# Reading an antibody interface with a BrnT family toxin

The target is a BrnT family toxin from Alphaproteobacteria, or possibly one domain of it.

Target sequence: MTFEWDDEKNTSNVAKHGLSFETACRIFEGVVISASDDRFDYGEVRTNSIGAIDGVAIVVVTHTDRNGRIRLISARPAKRKERARYAQALQERAQPG

The site includes helix and loop residues from Asn10 to Arg26, a strand and loop segment from Ile53 to Val59, and Pro77, Arg80 and Arg83. The binder is an antibody Fv.

Starting design: VH: QVQLQESGPGLVKPSETLSLTCTVSGFSIDDAEIHWVRQAPGKGLEWLGVINGSGLTFYNTPFTSRLTISVDTSKNQFSLKLSSVTAADTAVYYCARGPFDFIDHWGQGTLVTVSS VL: EIVLTQSPDFQSVTPKEKVTITCRASQSVGIVLHWYQQKPDQSPKLLIKHASLLQSGIPSRFSGSGSGTDFTLTINSLEAEDAATYYCQQSKSYPWTFGQGTKLEIK

In silico complex, binder last:
């Protein structure tokens, strides 16, 4: 899979969250939990994905599909409930019983 | 104010287990990743591994069979255990806080000497 | 594993000189490269994050540049207190790796 983003958005995300899109896109190398973001009409399908950077730092990435490429729109720290949801999903995959 | 403090025995015998504690304050352990880094005397920095507040870990490849990093949220404490130590494990051991992809706070470090 | 190679390993410098330290990555790390200063008998201290962003509390004589595989730490007008070992570190992928270090001494 391949990734793209607006460089100015990446710079602002680093300034706001200390998190670059180069780092955030690595959540897609592992388990992610995705849901569509239907709160607004963005003119495109936007997806929120909860994942872990190298299995450890839990973040939420907002992204869209651009001709088979993943376009990152924003990335932020996961909140407490999102971290709990992610941990539960990992537990279910490792111990499905 | 963010603080990290390593503690543990300064001398460990070969083949035994090195055990260290990192006590943290000034931030929520749910909101940070803790890294362990060591530095042999006169040498560079070596990354050992990382843990988040939920106990998820990643270990540097040479240490995967000997290293355990854990967290006790009730005590604001992180622990490192390194089994089957040799003289090559003599180093200053640091715990450090790193949001996402850099380390912004380091503990003072603690020297562990592996010697008979 | 991404190997970081710093140059030079050692440099003896005169106060007020401009100092340049380089870090080359074995593969692209984008901008996810950071610089630390370690004075003798002290813990490392973050200087520069994400290649070029100065950490709060760090003097403006320090700056960083680069992306991809080639990065530079610059000290404009070196001060005696800058005698230290400097490390680059990448976090593009685990395991995180450090450069071997560049030791600066005052002539």
């Amino acid at each position: 899979m391949t990734f793209e983003w607006d460089d100015e958005k990446n710079t602002s995300n680093v300034a706001k969250h200390g998190l670059s899109f180069e780092t955030a896109c690595r959540i897609f190398e592992g388990v992610v939990i995705s849901a569509s973001d239907d709160r607004f009409d963005y003119g495109e399908v936007r997806t929120n994905s909860i994942g872990a950077i190298d299995g450890v730092a839990i973040v939420v990435v907002t992204h869209t599909d651009r001709n088979g490429r993943i376009r990152l729109i924003s990335a932020r720290p996961a909140k407490r409930k999102e971290r709990a949801r992610y941990a539960q999903a990992l537990q279910e995959r490792a111990q499905p019983g | 104010q963010v603080q990290l403090q390593e503690s543990g025995p300064g001398l460990v015998k070969p083949s035994e287990t090195l055990s260290l504690t990192c006590t943290v304050s000034g931030f929520s352990i749910d909101d940070a990743e803790i890294h362990w880094v060591r530095q042999a005397p006169g040498k560079g920095l070596e990354w050992l591994g990382v843990i988040n507040g939920s106990g998820l870990t990643f270990y540097n490849t040479p240490f995967t069979s000997r290293l355990t990093i854990s967290v006790d949220t009730s005590k604001n404490q992180f622990s490192l255990k390194l089994s089957s130590v040799t003289a090559a494990d003599t180093a200053v051991y640091y715990c450090a806080r790193g949001p996402f992809d850099f380390i912004d706070h380091w503990g003072q470090g603690t020297l562990v000497t592996v010697s008979s | 594993e991404i190997v970081l190679t710093q140059s030079p390993d050692f440099q003896s410098v005169t106060p007020k000189e401009k100092v340049t330290i380089t870090c080359r990555a074995s593969q692209s790390v984008g901008i996810v490269l950071h610089w630390y200063q370690q004075k003798p008998d002290q813990s490392p201290k973050l200087l520069i994050k994400h290649a070029s962003l100065l950490q709060s509390g760090i003097p403006s004589r320090f700056s960083g540049s680069g992306s991809g595989t080639d990065f530079t730490l610059t000290i404009n007008s070196l001060e005696a207190e800058d005698a230290a070992t400097y490390y680059c570190q990448q976090s593009k992928s685990y395991p995180w790796t450090f450069g071997q270090g560049t030791k600066l001494e005052i002539k």

Binder residues are marked VH or VL, and numbering runs sequentially along each chain. Every structure and outcome here comes from computation, with nothing measured at the bench. Each candidate is built on the running best, initially the starting design, and compared with it.

## The hairpin around target Val56 and the interface rim

Problem: VH Asn52 rests against target Val56 and hydrogen bonds to its backbone, while VH Phe58 grazes target Asp54 and Val56. Can VH N52D with VH F58L be regarded as beneficial for engagement?

Solution: No, the pair is predicted to be detrimental. The complex cannot be modelled reliably, so the new contacts are unknown. Losing the asparagine's hydrogen bond donor may matter, but neither mutation is tested alone.

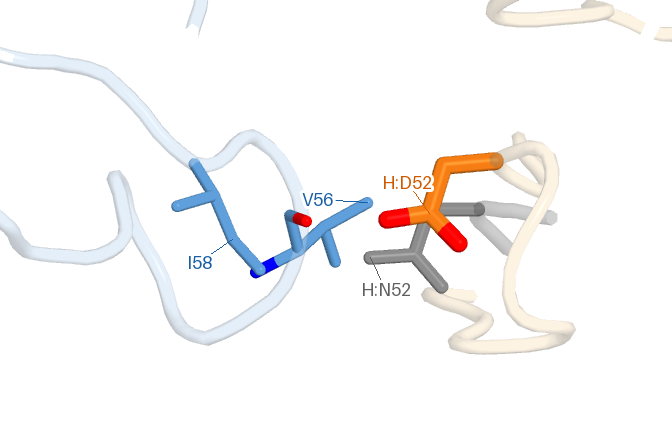
VH N52D is shown near target Val56 and Ile58, with the old side chain gray, the new one orange and target residues blue. Throughout, dashed lines are the polar contacts of just the one model drawn; the description keeps to bonds found in a majority of the models.

Problem: VH Glu33 lies against target Ala57. What happens to binding when the binder carries VH E33D?

Solution: Predicted binding deteriorates. Aspartate keeps the charge on a shorter arm, but without a dependable structure, contacts cannot explain the loss.

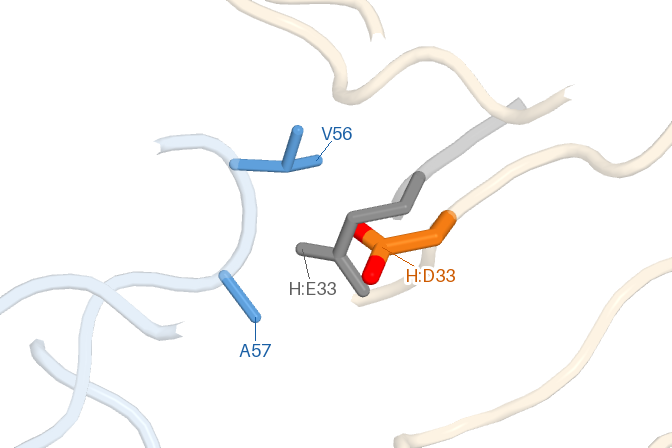
VH E33D is shown near target Val56 and Ala57.

Problem: VL Ser93 brushes target Arg26 and Asp54. Would VL S93D likely compromise the binder's hold?

Solution: Unlikely; the modelled hold stays about the same. The aspartate forms a salt bridge with target Arg26, perhaps offset by repulsion from target Asp54. The mutation is not kept.

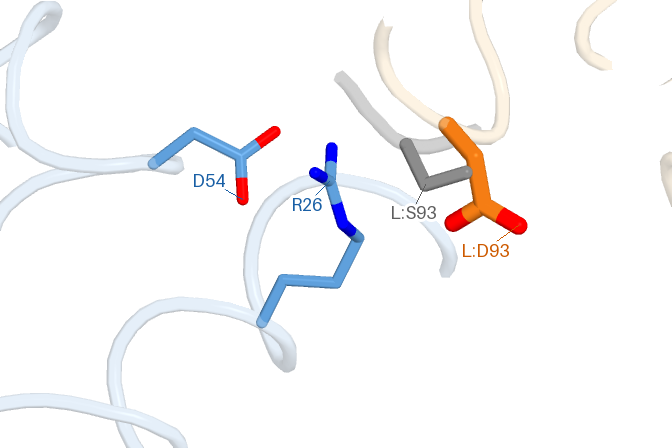
VL S93D is shown with target Arg26 and Asp54.

Problem: VH Leu56 skims target Gly55, Val56 and Ile58, and VL Gly30 has no lasting contact. Is VH L56Y with VL G30R bad news for binding?

Solution: No, the prediction is neutral. VL Arg30 forms a salt bridge with target Glu22, while VH Tyr56 only grazes target Gly55, Val56 and Leu90. The bridge may be worth little, or the mutations may cancel. Neither is kept.

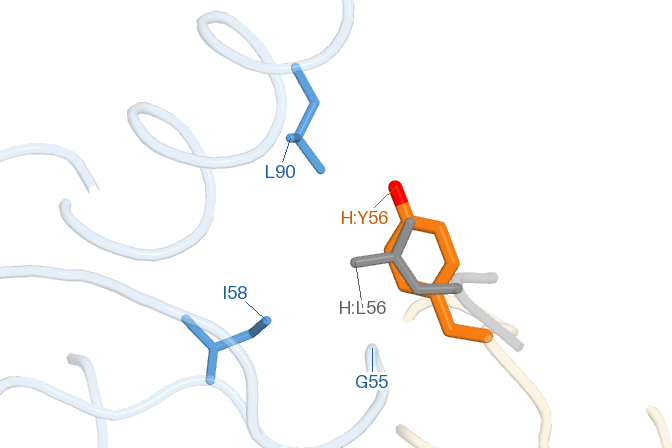
VH L56Y is shown with target Gly55, Ile58 and Leu90.

Problem: VH Val50 sits against target Val56. Does VH V50M disrupt association with the target?

Solution: Yes, association is predicted to suffer. No trustworthy arrangement emerges, so crowding by the longer methionine is only a guess. The starting design remains the running best.

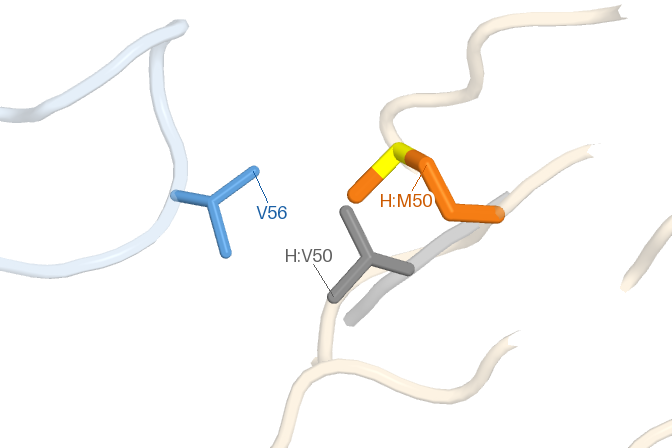
VH V50M is shown beside target Val56.

## The heavy-chain loops around target Gly18 and Leu19

Problem: VH Phe100, in CDR-H3, contacts a hydrophobic patch of target Leu19, Ala57, Val59 and Pro77. Does the VH F100V candidate bind less or more avidly than the running best?

Solution: More avidly, by prediction. Valine retains target Leu19 and Ala57 while giving up Val59 and Pro77. A compact side chain may let the loop settle more comfortably, even though it reaches less of the patch. This candidate becomes the running best.

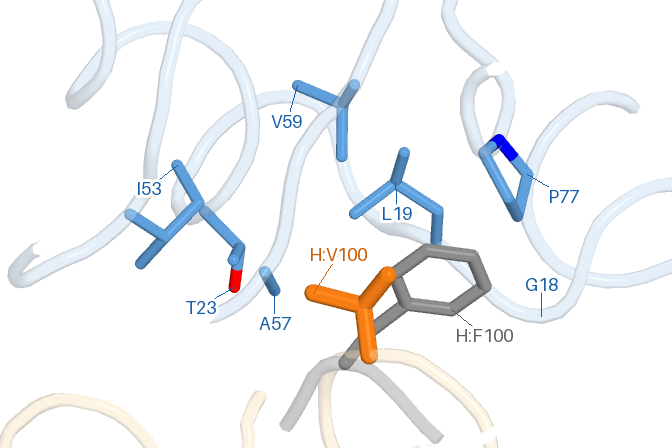
VH F100V is shown among target residues including Leu19, Ala57, Val59 and Pro77.

Problem: VH Asp31 forms a salt bridge with target Arg83, and VH Phe102 covers target Gly18. Can VH D31Y with VH F102D be regarded as beneficial?

Solution: No, the computed effect is detrimental. VH Tyr31 meets target Lys79 in place of the bridge, VH Asp102 hardly reaches target Gly18, and VH Val100 loses target Ala57. Lost charge pairing, lost packing or both could be responsible.

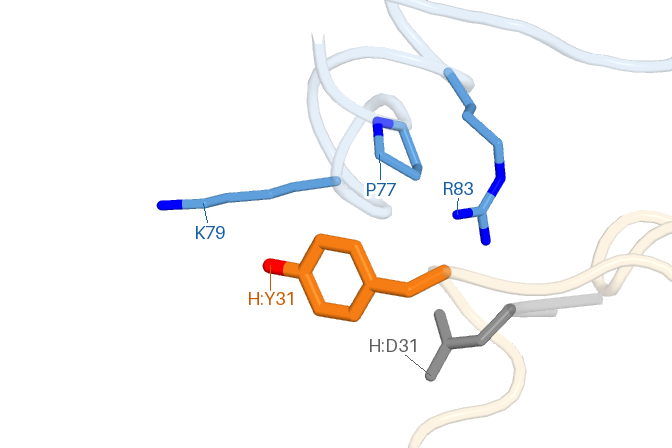
VH D31Y is shown with target Pro77, Lys79 and Arg83.

Problem: VH Asp101 touches and hydrogen bonds to target Thr23, next to VH Phe102 on target Gly18. What happens to binding with VH D101H and VH F102L?

Solution: Binding is expected to deteriorate. VH His101 contacts target Thr23 and Ile53 without the hydrogen bond, and VH Leu102 finds no stable partner. VH Val100 trades target Leu19 for Pro77, suggesting a displaced loop, though either mutation could cause that.

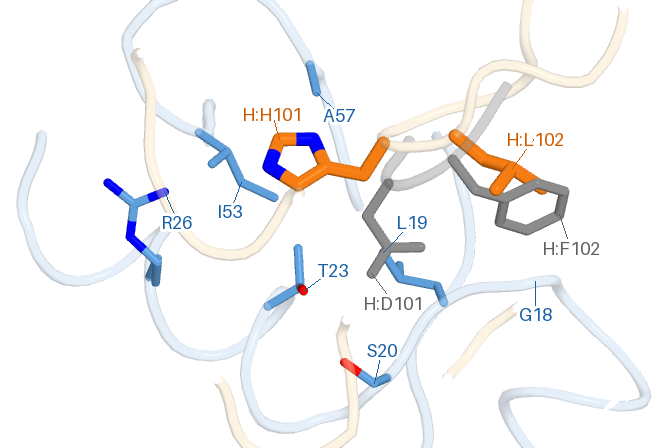
VH D101H and F102L are shown with target residues including Gly18, Leu19, Thr23 and Ile53.

## The polar contacts of CDR-H2, CDR-L3 and CDR-H3

Problem: VH Phe58 makes only glancing contact with target Asp54 and Val56. Would VH F58Y likely compromise the hold?

Solution: Unlikely; the predicted hold is much the same. Tyrosine settles against target Asp54, but this peripheral contact seems to add little. The running best keeps phenylalanine.

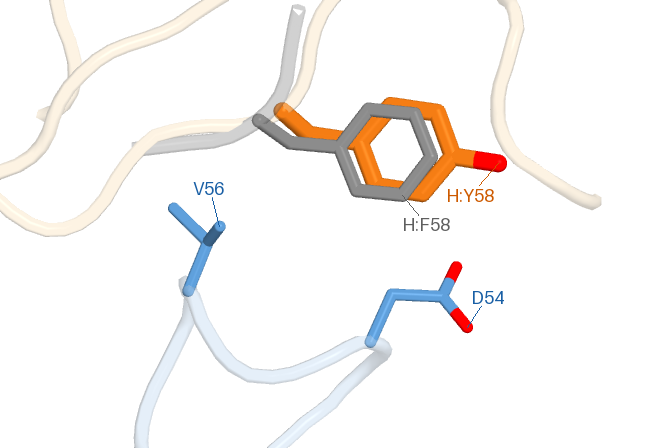
VH F58Y is shown beside target Asp54 and Val56.

Problem: VH Ser54, in CDR-H2, has no consistent contact with the target. Is VH S54D bad news for binding?

Solution: No, good news: predicted binding rises. VH Asp54 lies against target Arg83 and forms a salt bridge with it. VH Asp30 also gains a bridge to that arginine, and VL Leu53 reaches target Thr11. Added negative charge plausibly suits this basic helix. The mutation joins the running best.

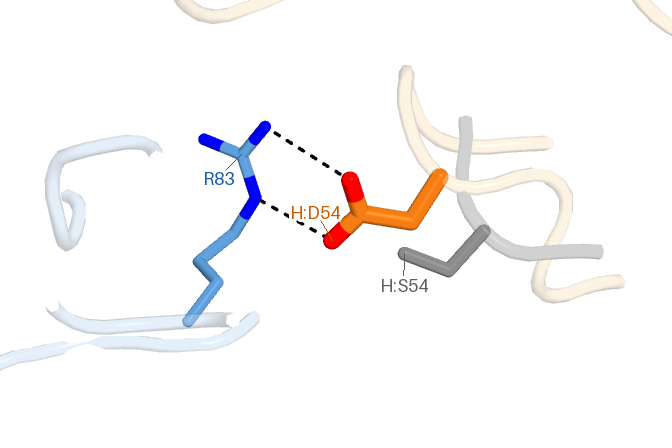
VH S54D is shown with target Arg83.

Problem: VL Tyr94, in CDR-L3, leans on target Asp54 and Val56. Does VL Y94L disrupt association?

Solution: No, modelled association is essentially unaffected. Leucine loses target Val56 but stays against target Asp54, with a backbone hydrogen bond to it. An aromatic ring therefore seems dispensable, although the running best retains tyrosine.

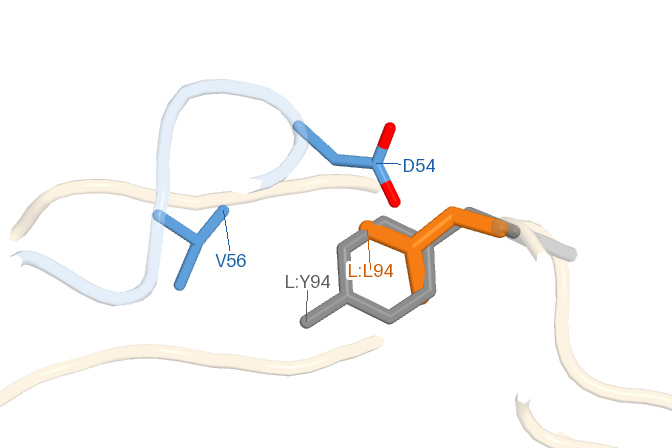
VL Y94L is shown with target Asp54 and Val56.

Problem: In the running best, VH Asp101 hydrogen bonds to target Ser20 and Thr23, and its backbone pairs with that of target Gly18. Does the VH D101Y candidate bind less or more avidly?

Solution: Less avidly, by prediction. Tyrosine contacts target Thr23, Ile53 and Ala57 and hydrogen bonds to target Arg26 and Asp54. However, the original bonds disappear, and VH Val100 again trades target Leu19 for Pro77. The new contacts apparently cannot replace a small carboxylate fitted against the target's loop.

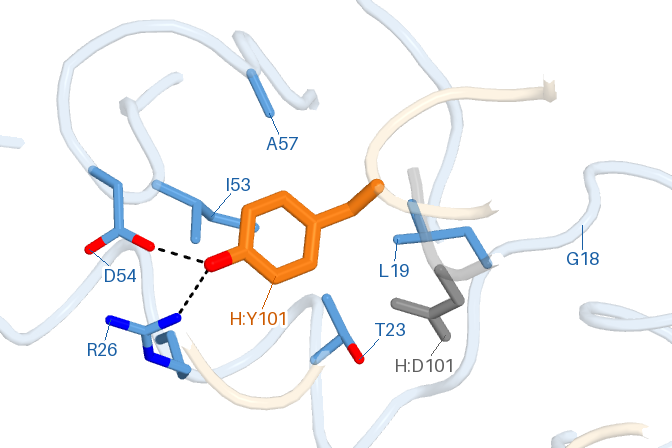
VH D101Y is shown with target residues including Gly18, Thr23, Arg26, Ile53 and Asp54.

Problem: VH Asp54 pairs with target Arg83, and VL Tyr94 contacts target Asp54 and Val56. Can VH D54E with VL Y94F be regarded as beneficial?

Solution: No, the combination is computed to be detrimental. Both positions keep their partners, so contacts do not explain it. The more flexible glutamate or the missing hydroxyl might carry a cost, though VL Y94L loses that hydroxyl without evident harm.

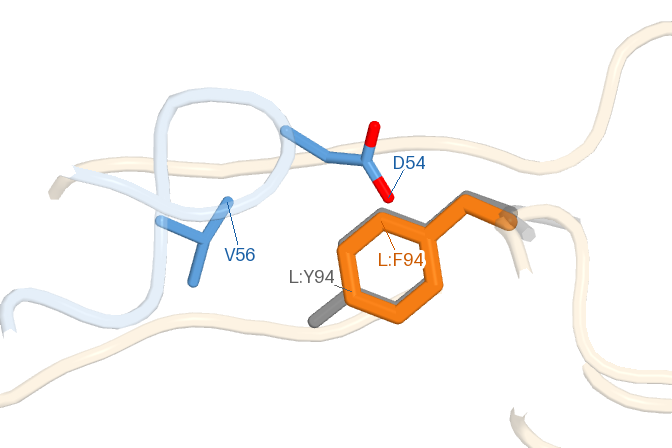
VL Y94F is shown beside target Asp54 and Val56.

Problem: VH Glu33 now only brushes target Val56 and Ala57, while VL Tyr94 rests on target Asp54 and Val56. What happens to binding with VH E33T and VL Y94L?

Solution: Predicted binding stays about level. VH Thr33 makes no lasting contact, VL Leu94 keeps target Asp54, and VH Asp31 replaces VH Asp30 in bridging to target Arg83. Glutamate seems unnecessary here, so shorter reach alone is a doubtful explanation for the VH E33D result. Neither mutation is kept.

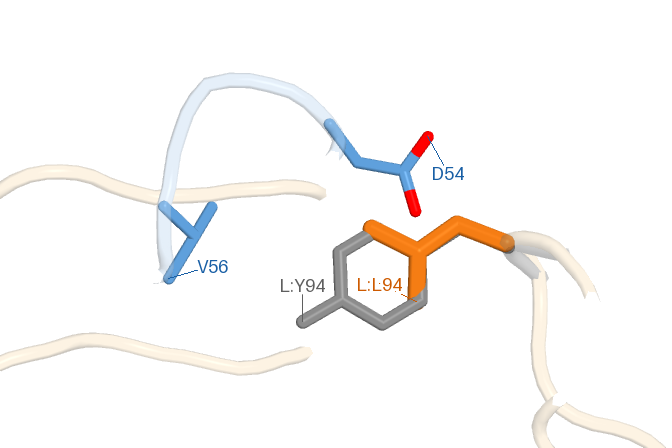
VL Y94L is shown near target Asp54 and Val56.

## The helix at target Glu22 and the hairpin edge

Problem: VL Ile31 touches target Glu22, and VL Lys92 makes a backbone hydrogen bond to target Arg26. Would VL I31K with VL K92L likely compromise the hold?

Solution: Unlikely; the hold is predicted to tighten. VL Lys31 makes a backbone hydrogen bond to target Glu22, while VL Leu92 presses against that glutamate and keeps the bond to target Arg26. CDR-H3 also gains contact with target Gly18 and Ser20. Moving positive charge away from the arginine may help, but the credit cannot be divided. Both mutations join the running best.

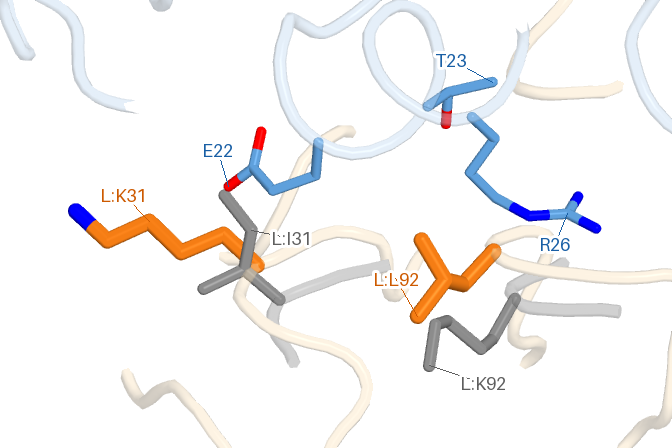
VL K92L and I31K are shown with target Glu22, Thr23 and Arg26.

Problem: VH Phe58 still only grazes target Asp54 and Val56. Is VH F58A bad news for binding?

Solution: No, the computed effect is neutral. Alanine skims target Val56, and VH Asp101 loses its packing against target Gly18. With tyrosine and alanine both tolerated, the ring probably contributes little. The running best is unchanged.

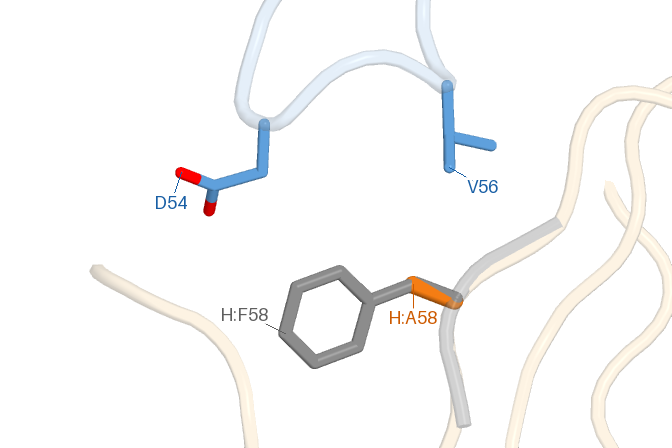
VH F58A is shown with target Asp54 and Val56.

Problem: VH Leu56 lightly touches target Gly55, Val56 and Ile58, and VL Val32 sits against target Glu22. Does VH L56I with VL V32Q disrupt association?

Solution: Yes, modelled association weakens. VH Ile56 rests on target Val56, and VL Gln32 hydrogen bonds to target Ser20 and Thr23. Meanwhile, VH Asp101 loses packing against target Gly18 and Ser20, and VL Leu92 loses target Glu22. Glutamine may compete for the partners of VH Asp101, although its effect is not isolated. Neither mutation is kept.

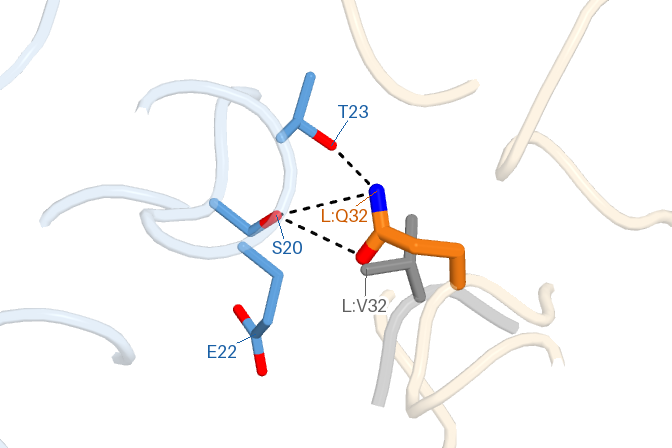
VL V32Q is shown with target Ser20, Glu22 and Thr23.

## The whole interface

The best design carries VH F100V, VH S54D, VL I31K and VL K92L. It is predicted to bind far better than the starting design, and its interface is modelled with confidence.

Best design: VH: QVQLQESGPGLVKPSETLSLTCTVSGFSIDDAEIHWVRQAPGKGLEWLGVINGDGLTFYNTPFTSRLTISVDTSKNQFSLKLSSVTAADTAVYYCARGPVDFIDHWGQGTLVTVSS VL: EIVLTQSPDFQSVTPKEKVTITCRASQSVGKVLHWYQQKPDQSPKLLIKHASLLQSGIPSRFSGSGSGTDFTLTINSLEAEDAATYYCQQSLSYPWTFGQGTKLEIK

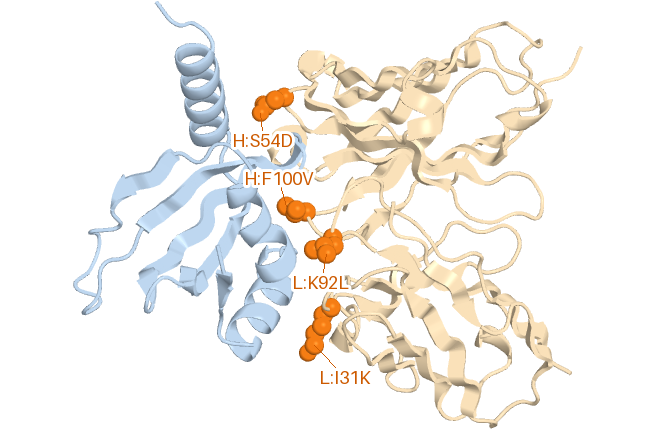
The whole complex is shown with the target pale blue, the binder pale orange and side chains that differ from the start as orange spheres.

At the centre, the predictions favor a CDR-H3 fitted closely to target Gly18 through Thr23. That means compact, hydrophobic VH Val100 against target Leu19 and Ala57, and small, acidic VH Asp101 bonding to target Ser20 and Thr23. Aromatic VH Phe102 over target Gly18 seems worth preserving, although it is only replaced alongside other mutations.

On one flank, they favor aspartates at VH 30 and 54 facing the helix that bears target Arg80 and Arg83. On the other, they favor VL Lys31 and Leu92 together, with VL Val32, around target Glu22. At target Val56, the favored design retains small VH Val50 and the hydrogen bond from VH Asn52. VH 58 and VL 94 tolerate some variety.

The predictions argue against methionine at VH 50, aspartate at VH 33, large rings at VH 100 or 101 and, more tentatively, polar side chains that intrude on the partners of VH Asp101. An extra contact at the rim often changes little, and candidates that gain contacts while loosening CDR-H3 from target Leu19 are predicted to bind worse.